The starting design was a 122-residue nanobody modelled against the ribosomal silencing factor RsfS from Nitrospirales, lying across the target's strands and an adjoining helical region. The effects described here come from structure prediction, as do the structures themselves, and real binding may differ.

Target: MNPRSKALEAAQAAIETKARDIVIFEVGELTTIADYMVICSAQSHRQVQAVMRHVENRLKNLKTLPQSIEGTEAAVWILMDYGDIMVHIFTNDIREYYGLDSVWGDAPSQVFENEPSTMAAGRTMG

Starting nanobody: QVQLQESGGGSVQAGGSLKLSCAASGRTSNIISTGWFRQAPGQDREFVATILKGGYTEYADSVKGRFTISRDNAKNTGYLQMNSLKPEDTAVYYCAAGILPYLTRVYYVGYWGQGTQVTVSS

This is the structural model for those sequences.
Amino acid sequence: MNPRSKALEAAQAAIETKARDIVIFEVGELTTIADYMVICSAQSHRQVQAVMRHVENRLKNLKTLPQSIEGTEAAVWILMDYGDIMVHIFTNDIREYYGLDSVWGDAPSQVFENEPSTMAAGRTMG
Amino acid sequence: QVQLQESGGGSVQAGGSLKLSCAASGRTSNIISTGWFRQAPGQDREFVATILKGGYTEYADSVKGRFTISRDNAKNTGYLQMNSLKPEDTAVYYCAAGILPYLTRVYYVGYWGQGTQVTVSS
């Protein structure tokens, strides 16, 4: 699977687990570290871990395994290294503090919004 | 253009302690992580410890509980406190810095120091 397709599948997994502020930066002209950086936010340490697991499972079902996953214990900033892409999953405050988005501000980027649900995300008591 | 300079290496008996320092200079504003790697003769450089600017740490299993990484952001200086040293800790220790959150692999590292020798005799 080519790097762009991997990045899109990772972003889709992040959407499905309700991650926010999902962005893909095309960084291959700026660095040798990766071709794409996928960056997203979650509301809690547990949601950060859930996003990571869903990204891992979705890509595994497409025969794509990470070379390493770092930061899973504290779960304030998880790095999933797939070689040609890297997936960064933050809590909101940690993303703001480190400002990784600004590092790649000159790179082409694509912003993703959460998809509308096919059933209403409503109150479960009704 | 980041320069890293290690200090604090030397020789100690097994069970002893050393504290390594790494002073950073130059364009340090984009450095998010620092860390330490070590290299014994005839071996590849191996991960020892890493610290995010915000304080999160990670250690190689072989040093957990014995080594403590820290940093003083005001001085642009990192430290590695090494306790309960063993002969197998003998190596050249390299300070590392970079823009990725966890410097657990050599290819994540953007900048290296020149190294400081640590020798632990039995």

Residues are numbered sequentially along each chain, without an antibody numbering scheme. The nanobody's CDR3 covered the strands, with Leu100, Pro101 and Tyr102 against the target's Met86, Leu79 and Trp77, while Thr104, Arg105, Tyr107 and Tyr108 formed hydrogen bonds along a polar patch made of the target's Gln67, Ser68, Glu70 and Asp81. Ile32 of CDR1 and Leu52 of CDR2 both rested against the target's Trp77 and helical Tyr98.

The first design carried Ile32→Lys in CDR1, and it was predicted to be severely harmful. Isoleucine had lain against the aromatic rings of the target's Trp77 and Tyr98, whereas with lysine the complex could not be modelled reliably. A likely reason is the cost of stripping water from a charged group in a hydrophobic site. The starting sequence remained the working design.

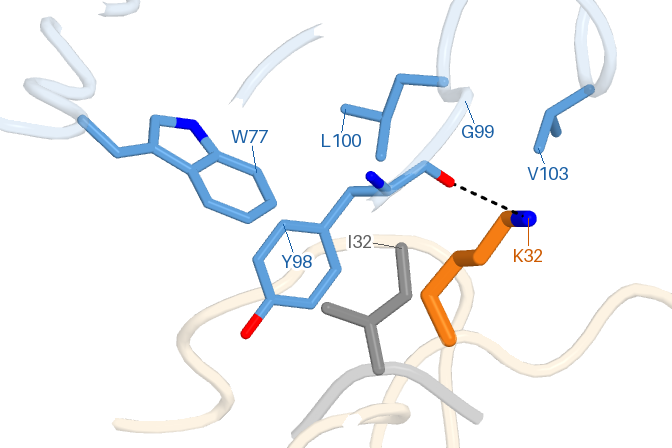
Ile32→Lys near the target's Trp77, Tyr98 and Leu100, with the old side chain in gray, the new one in orange and target residues in blue. Each close-up shows one of several predicted models, with close polar atoms joined by dashes; a bond that most other predictions lack is treated as absent in the text.

With Gly110→Asp in CDR3, predicted affinity increased. Neither glycine nor aspartate held a persistent contact with the target, so the contacts do not explain the gain, though an indirect effect on the loop is possible. Asp110 entered the working design.

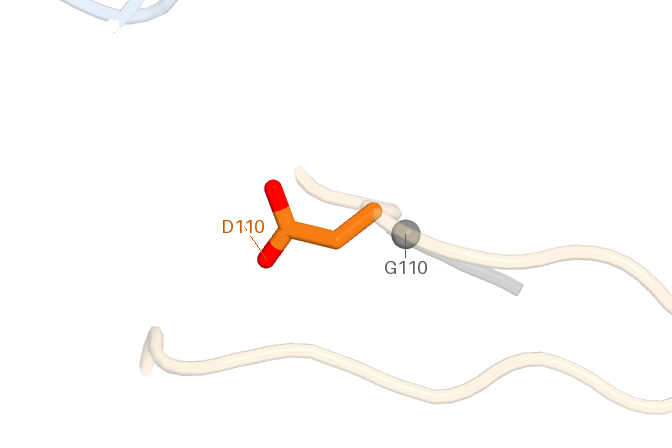
Gly110→Asp, with no target residue near enough to be drawn.

Arg105→Thr, also in CDR3, underperformed in silico. In the working design the arginine only grazed the target's Gln67, Ser68 and Glu70, and the shorter threonine made no lasting contact. The binder's Tyr107 also lost its hydrogen bonds to the target's Gln67 and Asp81, and Tyr56 left the target's Ala74. A long, positive side chain may therefore support this acidic stretch of the interface even when it touches little. Arginine was kept.

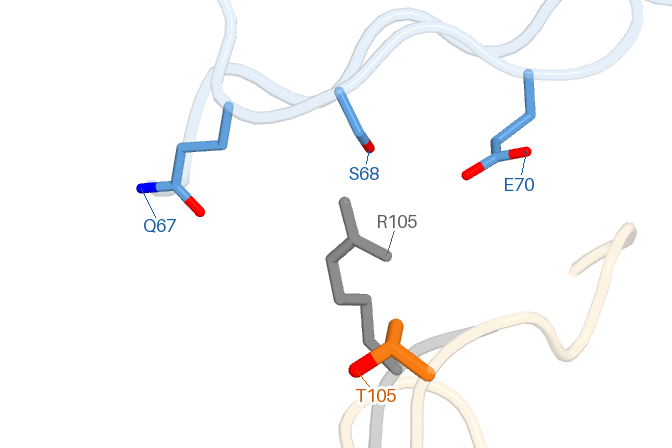
Arg105→Thr beside the target's Gln67, Ser68 and Glu70.

The replacement Gly54→Phe in CDR2 was predicted to be deleterious. Glycine had formed a backbone hydrogen bond with the target's Tyr98. Phenylalanine lay against the target's Tyr97 and Tyr98, but that bond was gone. The added aromatic contact apparently did not make up for disturbing a close backbone approach, and glycine stayed.

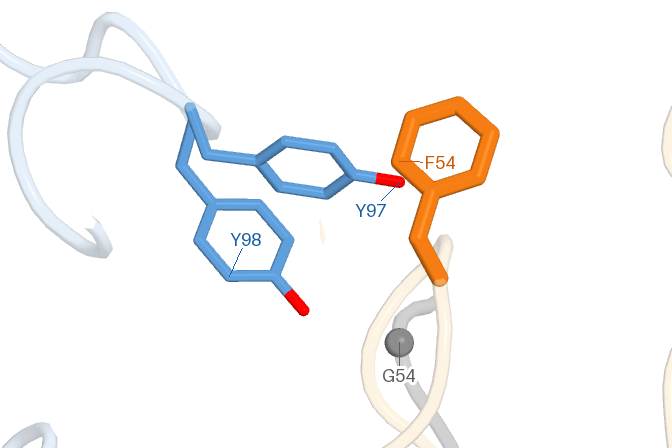
Gly54→Phe beside the target's Tyr97 and Tyr98.

Tyr107→Gln in CDR3 was predicted to be neutral. The tyrosine's hydrogen bonds to the target's Gln67 and Asp81 gave way to glancing contacts with Ile33 and Gln67, while the binder's Lys53 came to rest on the target's Tyr98. Those hydrogen bonds may have been worth little, as is common where water competes for the same groups, or the new contact may have offset their loss. The working design was unchanged.

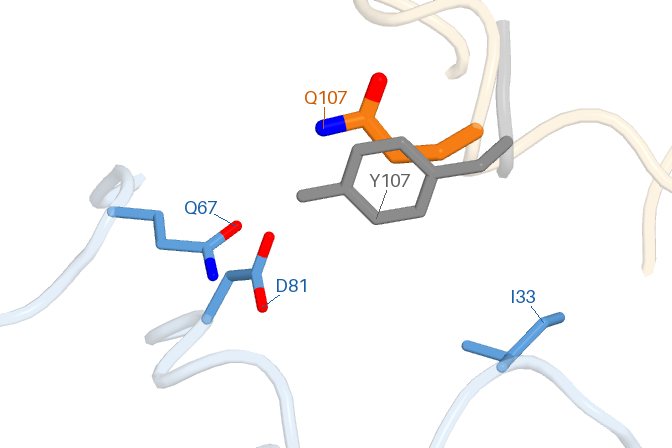
Tyr107→Gln near the target's Ile33, Gln67 and Asp81.

On Tyr102→His, the modelled interface deteriorated sharply. This CDR3 tyrosine had spread over the target's Glu70, Gly71 and Leu79 and formed a hydrogen bond to the backbone of Trp77. With histidine, no dependable binding arrangement emerged. The smaller, more polar ring probably could not both cover that surface and reach the backbone, and the replacement was dropped.

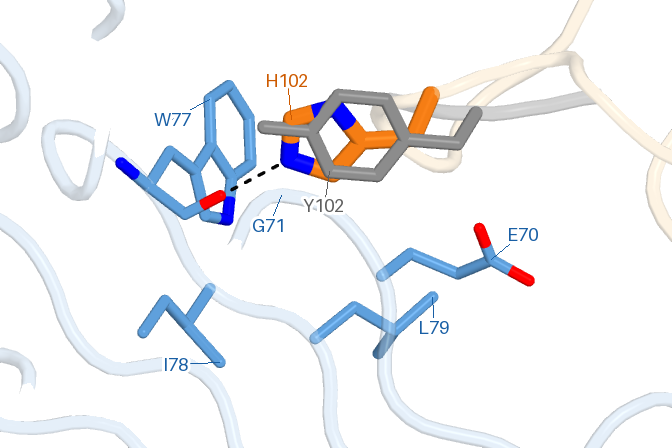
Tyr102→His among the target's Glu70, Gly71, Trp77 and Leu79.

The next design combined Ile32→Met with Arg105→Lys and outperformed the working design in silico. Methionine preserved the contacts with the target's Trp77 and Tyr98 and extended to its Leu100, while lysine kept a positive charge in light contact with the target's Ser68 and Glu70. Elsewhere, the binder's Asn30 and Ile99 met the target's Val103 and Lys53 met Tyr98, although the binder's Leu100 and Tyr108 left the target's Met86. Fuller hydrophobic packing is a plausible explanation, but the credit cannot be divided between the two replacements. Both were carried forward.

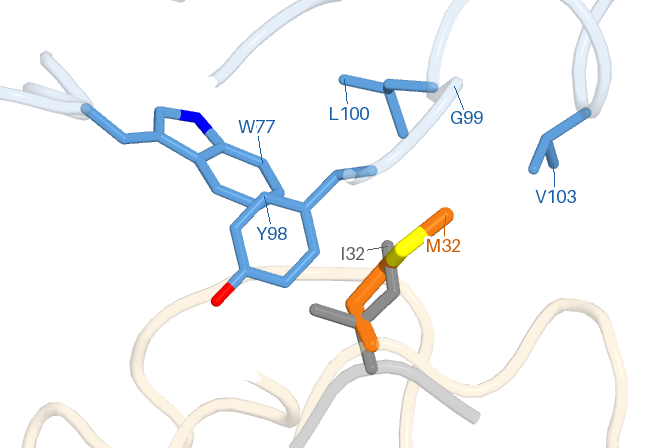
Ile32→Met near the target's Trp77, Tyr98, Leu100 and Val103.

Gly54→Ser lowered predicted affinity steeply. Serine retained the backbone hydrogen bond to the target's Tyr98, added another to the same residue and touched Tyr97, so the local contacts do not account for the result. However, the binder's Leu52 lost the target's Trp77. Since both a small and a large side chain fared poorly here, CDR2 may depend on a backbone shape that glycine adopts most easily. Gly54 was retained.

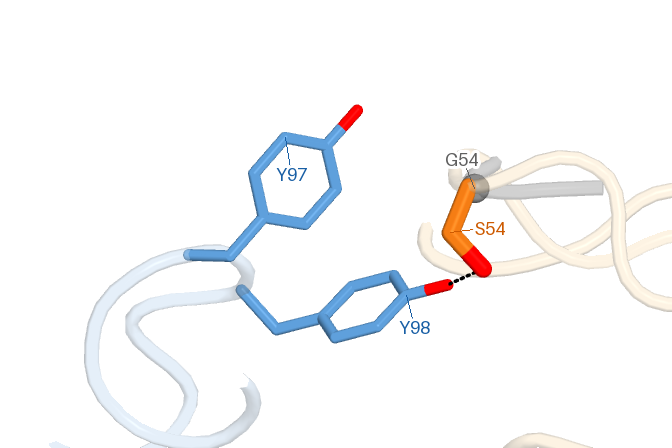
Gly54→Ser next to the target's Tyr97 and Tyr98.

Met32→Leu was predicted to be harmful. Leucine still lay against the target's Trp77 and Tyr98 but no longer reached its Leu100, and a restored contact between the binder's Leu100 and the target's Met86 did not compensate. The site seems to suit a side chain that is long and flexible as well as uncharged, which branched leucine and charged lysine each satisfy only in part. Methionine stayed.

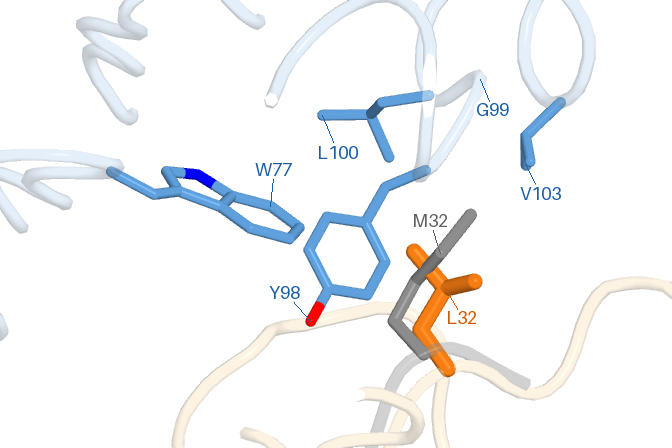
Met32→Leu near the target's Trp77, Tyr98 and Leu100.

With Tyr107→Arg, the modelled interface improved. In place of the tyrosine's hydrogen bonds to the target's Gln67 and Asp81, arginine formed a salt bridge with Asp81 and a hydrogen bond to the backbone of the target's Ile33. The binder's Leu100 and Tyr108 also regained the target's Met86. Because uncharged glutamine had made no difference, the benefit probably came from a positive group with enough reach to engage both the carboxylate and the loop backbone. Arg107 joined the working design.

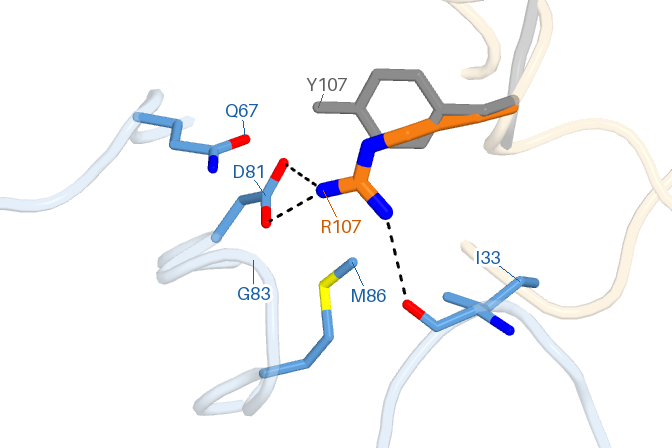
Tyr107→Arg among the target's Ile33, Gln67, Asp81 and Met86.

Asn30→Arg in CDR1, paired with Tyr102→Leu, was predicted to be strongly deleterious. Arginine exchanged the asparagine's contact with the target's Val103 for a salt bridge to its Asp106. Leucine touched the target's Trp77 but gave up the tyrosine's backbone hydrogen bond and its cover of Glu70, Gly71 and Leu79. The binder's Met32 also lost the target's Trp77, and Pro101 shifted from Leu79 to His88. The earlier histidine result makes loss of the tyrosine a likely contributor, though Arg30 may share the blame. Neither was adopted.

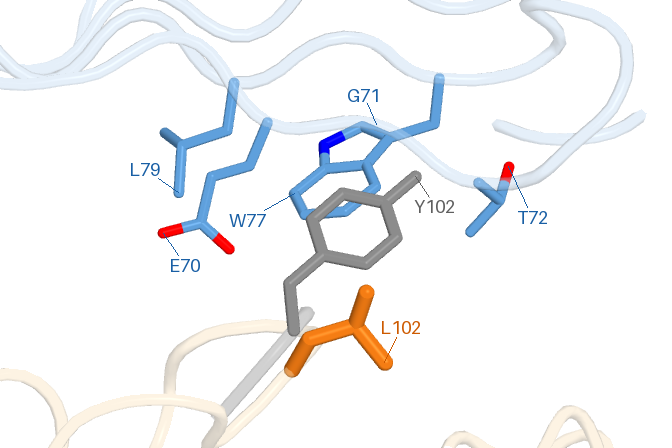
Tyr102→Leu near the target's Glu70, Gly71, Trp77 and Leu79.

Predicted affinity decreased when Ile99→Leu and Leu100→Ile were made together in CDR3. Leu99 kept the target's Val103 and added Trp104, while Ile100 kept the target's Ile33 and Met86 and added His88. These contacts do not explain the decline. Moving a side-chain branch point can alter fit and backbone preference without changing hydrophobicity, but either replacement could have been responsible, and both were discarded.

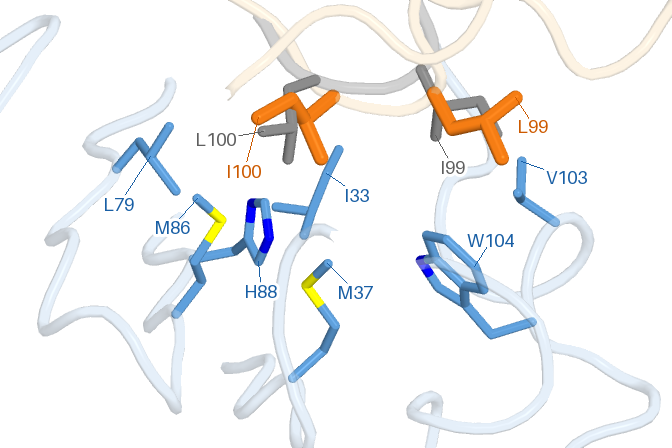
Ile99→Leu and Leu100→Ile near the target's Ile33, Met86, His88, Val103 and Trp104.

Leu52→Glu in CDR2 underperformed in silico by a wide margin. Leucine had touched both the target's Trp77 and Tyr98. Glutamate stayed against Tyr98 and formed a hydrogen bond to it, but lost Trp77. That bond was probably poor compensation for placing a carboxylate in an aromatic patch, and leucine remained.

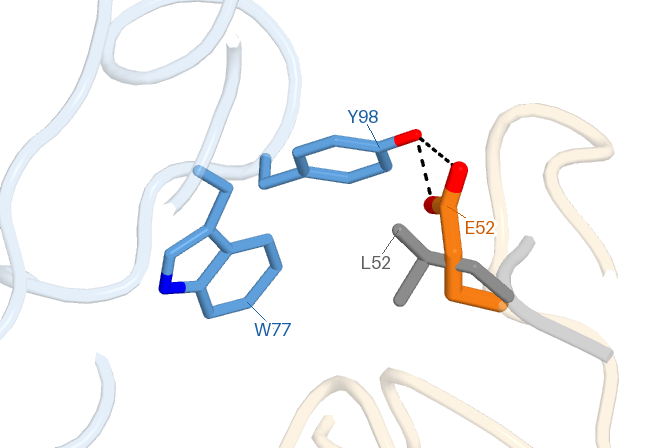
Leu52→Glu beside the target's Trp77 and Tyr98.

A design joining Ile99→Leu to Tyr102→Leu was predicted to be harmful. Position 99 moved from the target's Val103 to Trp104, and Leu102 merely brushed the target's Trp77 and Leu79, without the backbone hydrogen bond. The binder's Leu100 and Pro101 picked up new contacts, but Met32 and Leu52 both lost the target's Trp77, and Lys53 lost Tyr98. The pattern suggests a loosened hold on the aromatic patch, although neither replacement was tested alone. The working design stood.

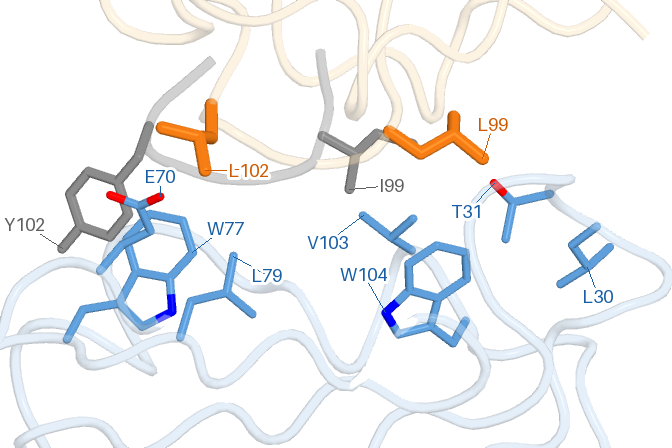
Ile99→Leu and Tyr102→Leu near the target's Trp77, Leu79, Val103 and Trp104.

With Leu52→Glu and Ile99→Leu together, the modelled interface deteriorated greatly. Glu52 touched the target's Tyr98 but not Trp77, and Leu99 only skimmed the target's Val103 and nearby residues. The binder's Lys53 gained a hydrogen bond to the backbone of the target's Tyr98, while Gly54 lost its bond to that residue and Met32 lost Trp77. Glu52 alone had already caused a large predicted loss, so it could account for this one, and Leu99 did not rescue it. Neither was kept.

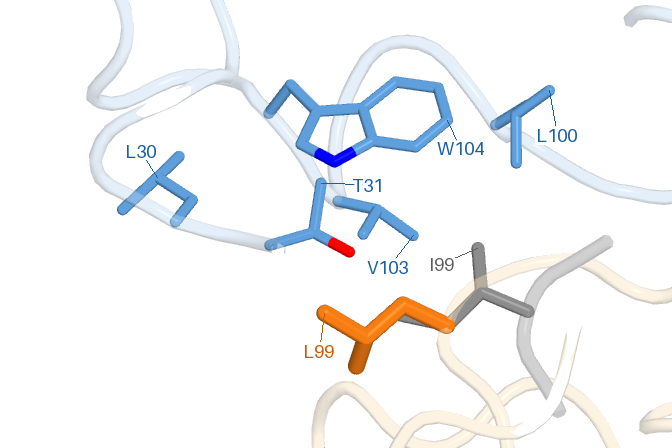
Ile99→Leu near the target's Leu30, Thr31, Leu100, Val103 and Trp104.

The best design overall carried Ile32→Met, Arg105→Lys, Tyr107→Arg and Gly110→Asp. It far outperformed the starting nanobody in silico, and its interface was modelled with confidence.

Final nanobody: QVQLQESGGGSVQAGGSLKLSCAASGRTSNIMSTGWFRQAPGQDREFVATILKGGYTEYADSVKGRFTISRDNAKNTGYLQMNSLKPEDTAVYYCAAGILPYLTKVRYVDYWGQGTQVTVSS

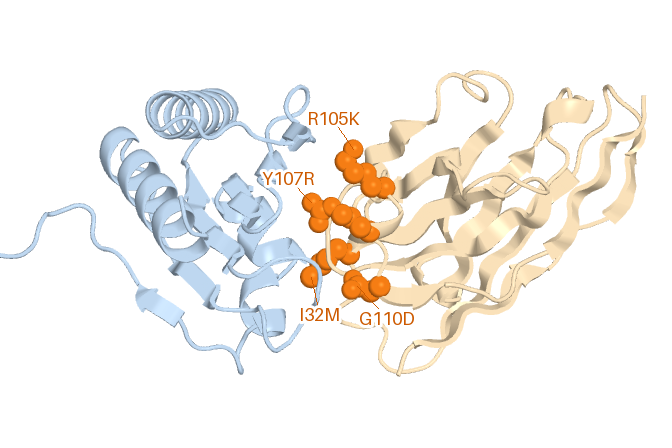
The final complex, with the target in pale blue, the nanobody in pale orange and the side chains that differ from the start as orange spheres.

The predictions favor a binder that covers the target's Trp77 and Tyr98 with nonpolar side chains: leucine at binder position 52 and methionine at 32, where it also reaches the target's Leu100. They favor glycine at 54, with its backbone close to the target's Tyr98, and tyrosine at 102, spanning the strand surface and bonding to the backbone of the target's Trp77. Along the polar patch they prefer arginine at 107, paired with the target's Asp81, and a long, positive side chain at 105. Ile99 and Leu100 are best left in place on the evidence of combined replacements, and aspartate is preferred to glycine at 110 for reasons the contacts do not reveal. The predictions argue against charges in the aromatic patch, side chains at 54, smaller residues at 102, and new contacts gained at the expense of the hold on the target's Trp77.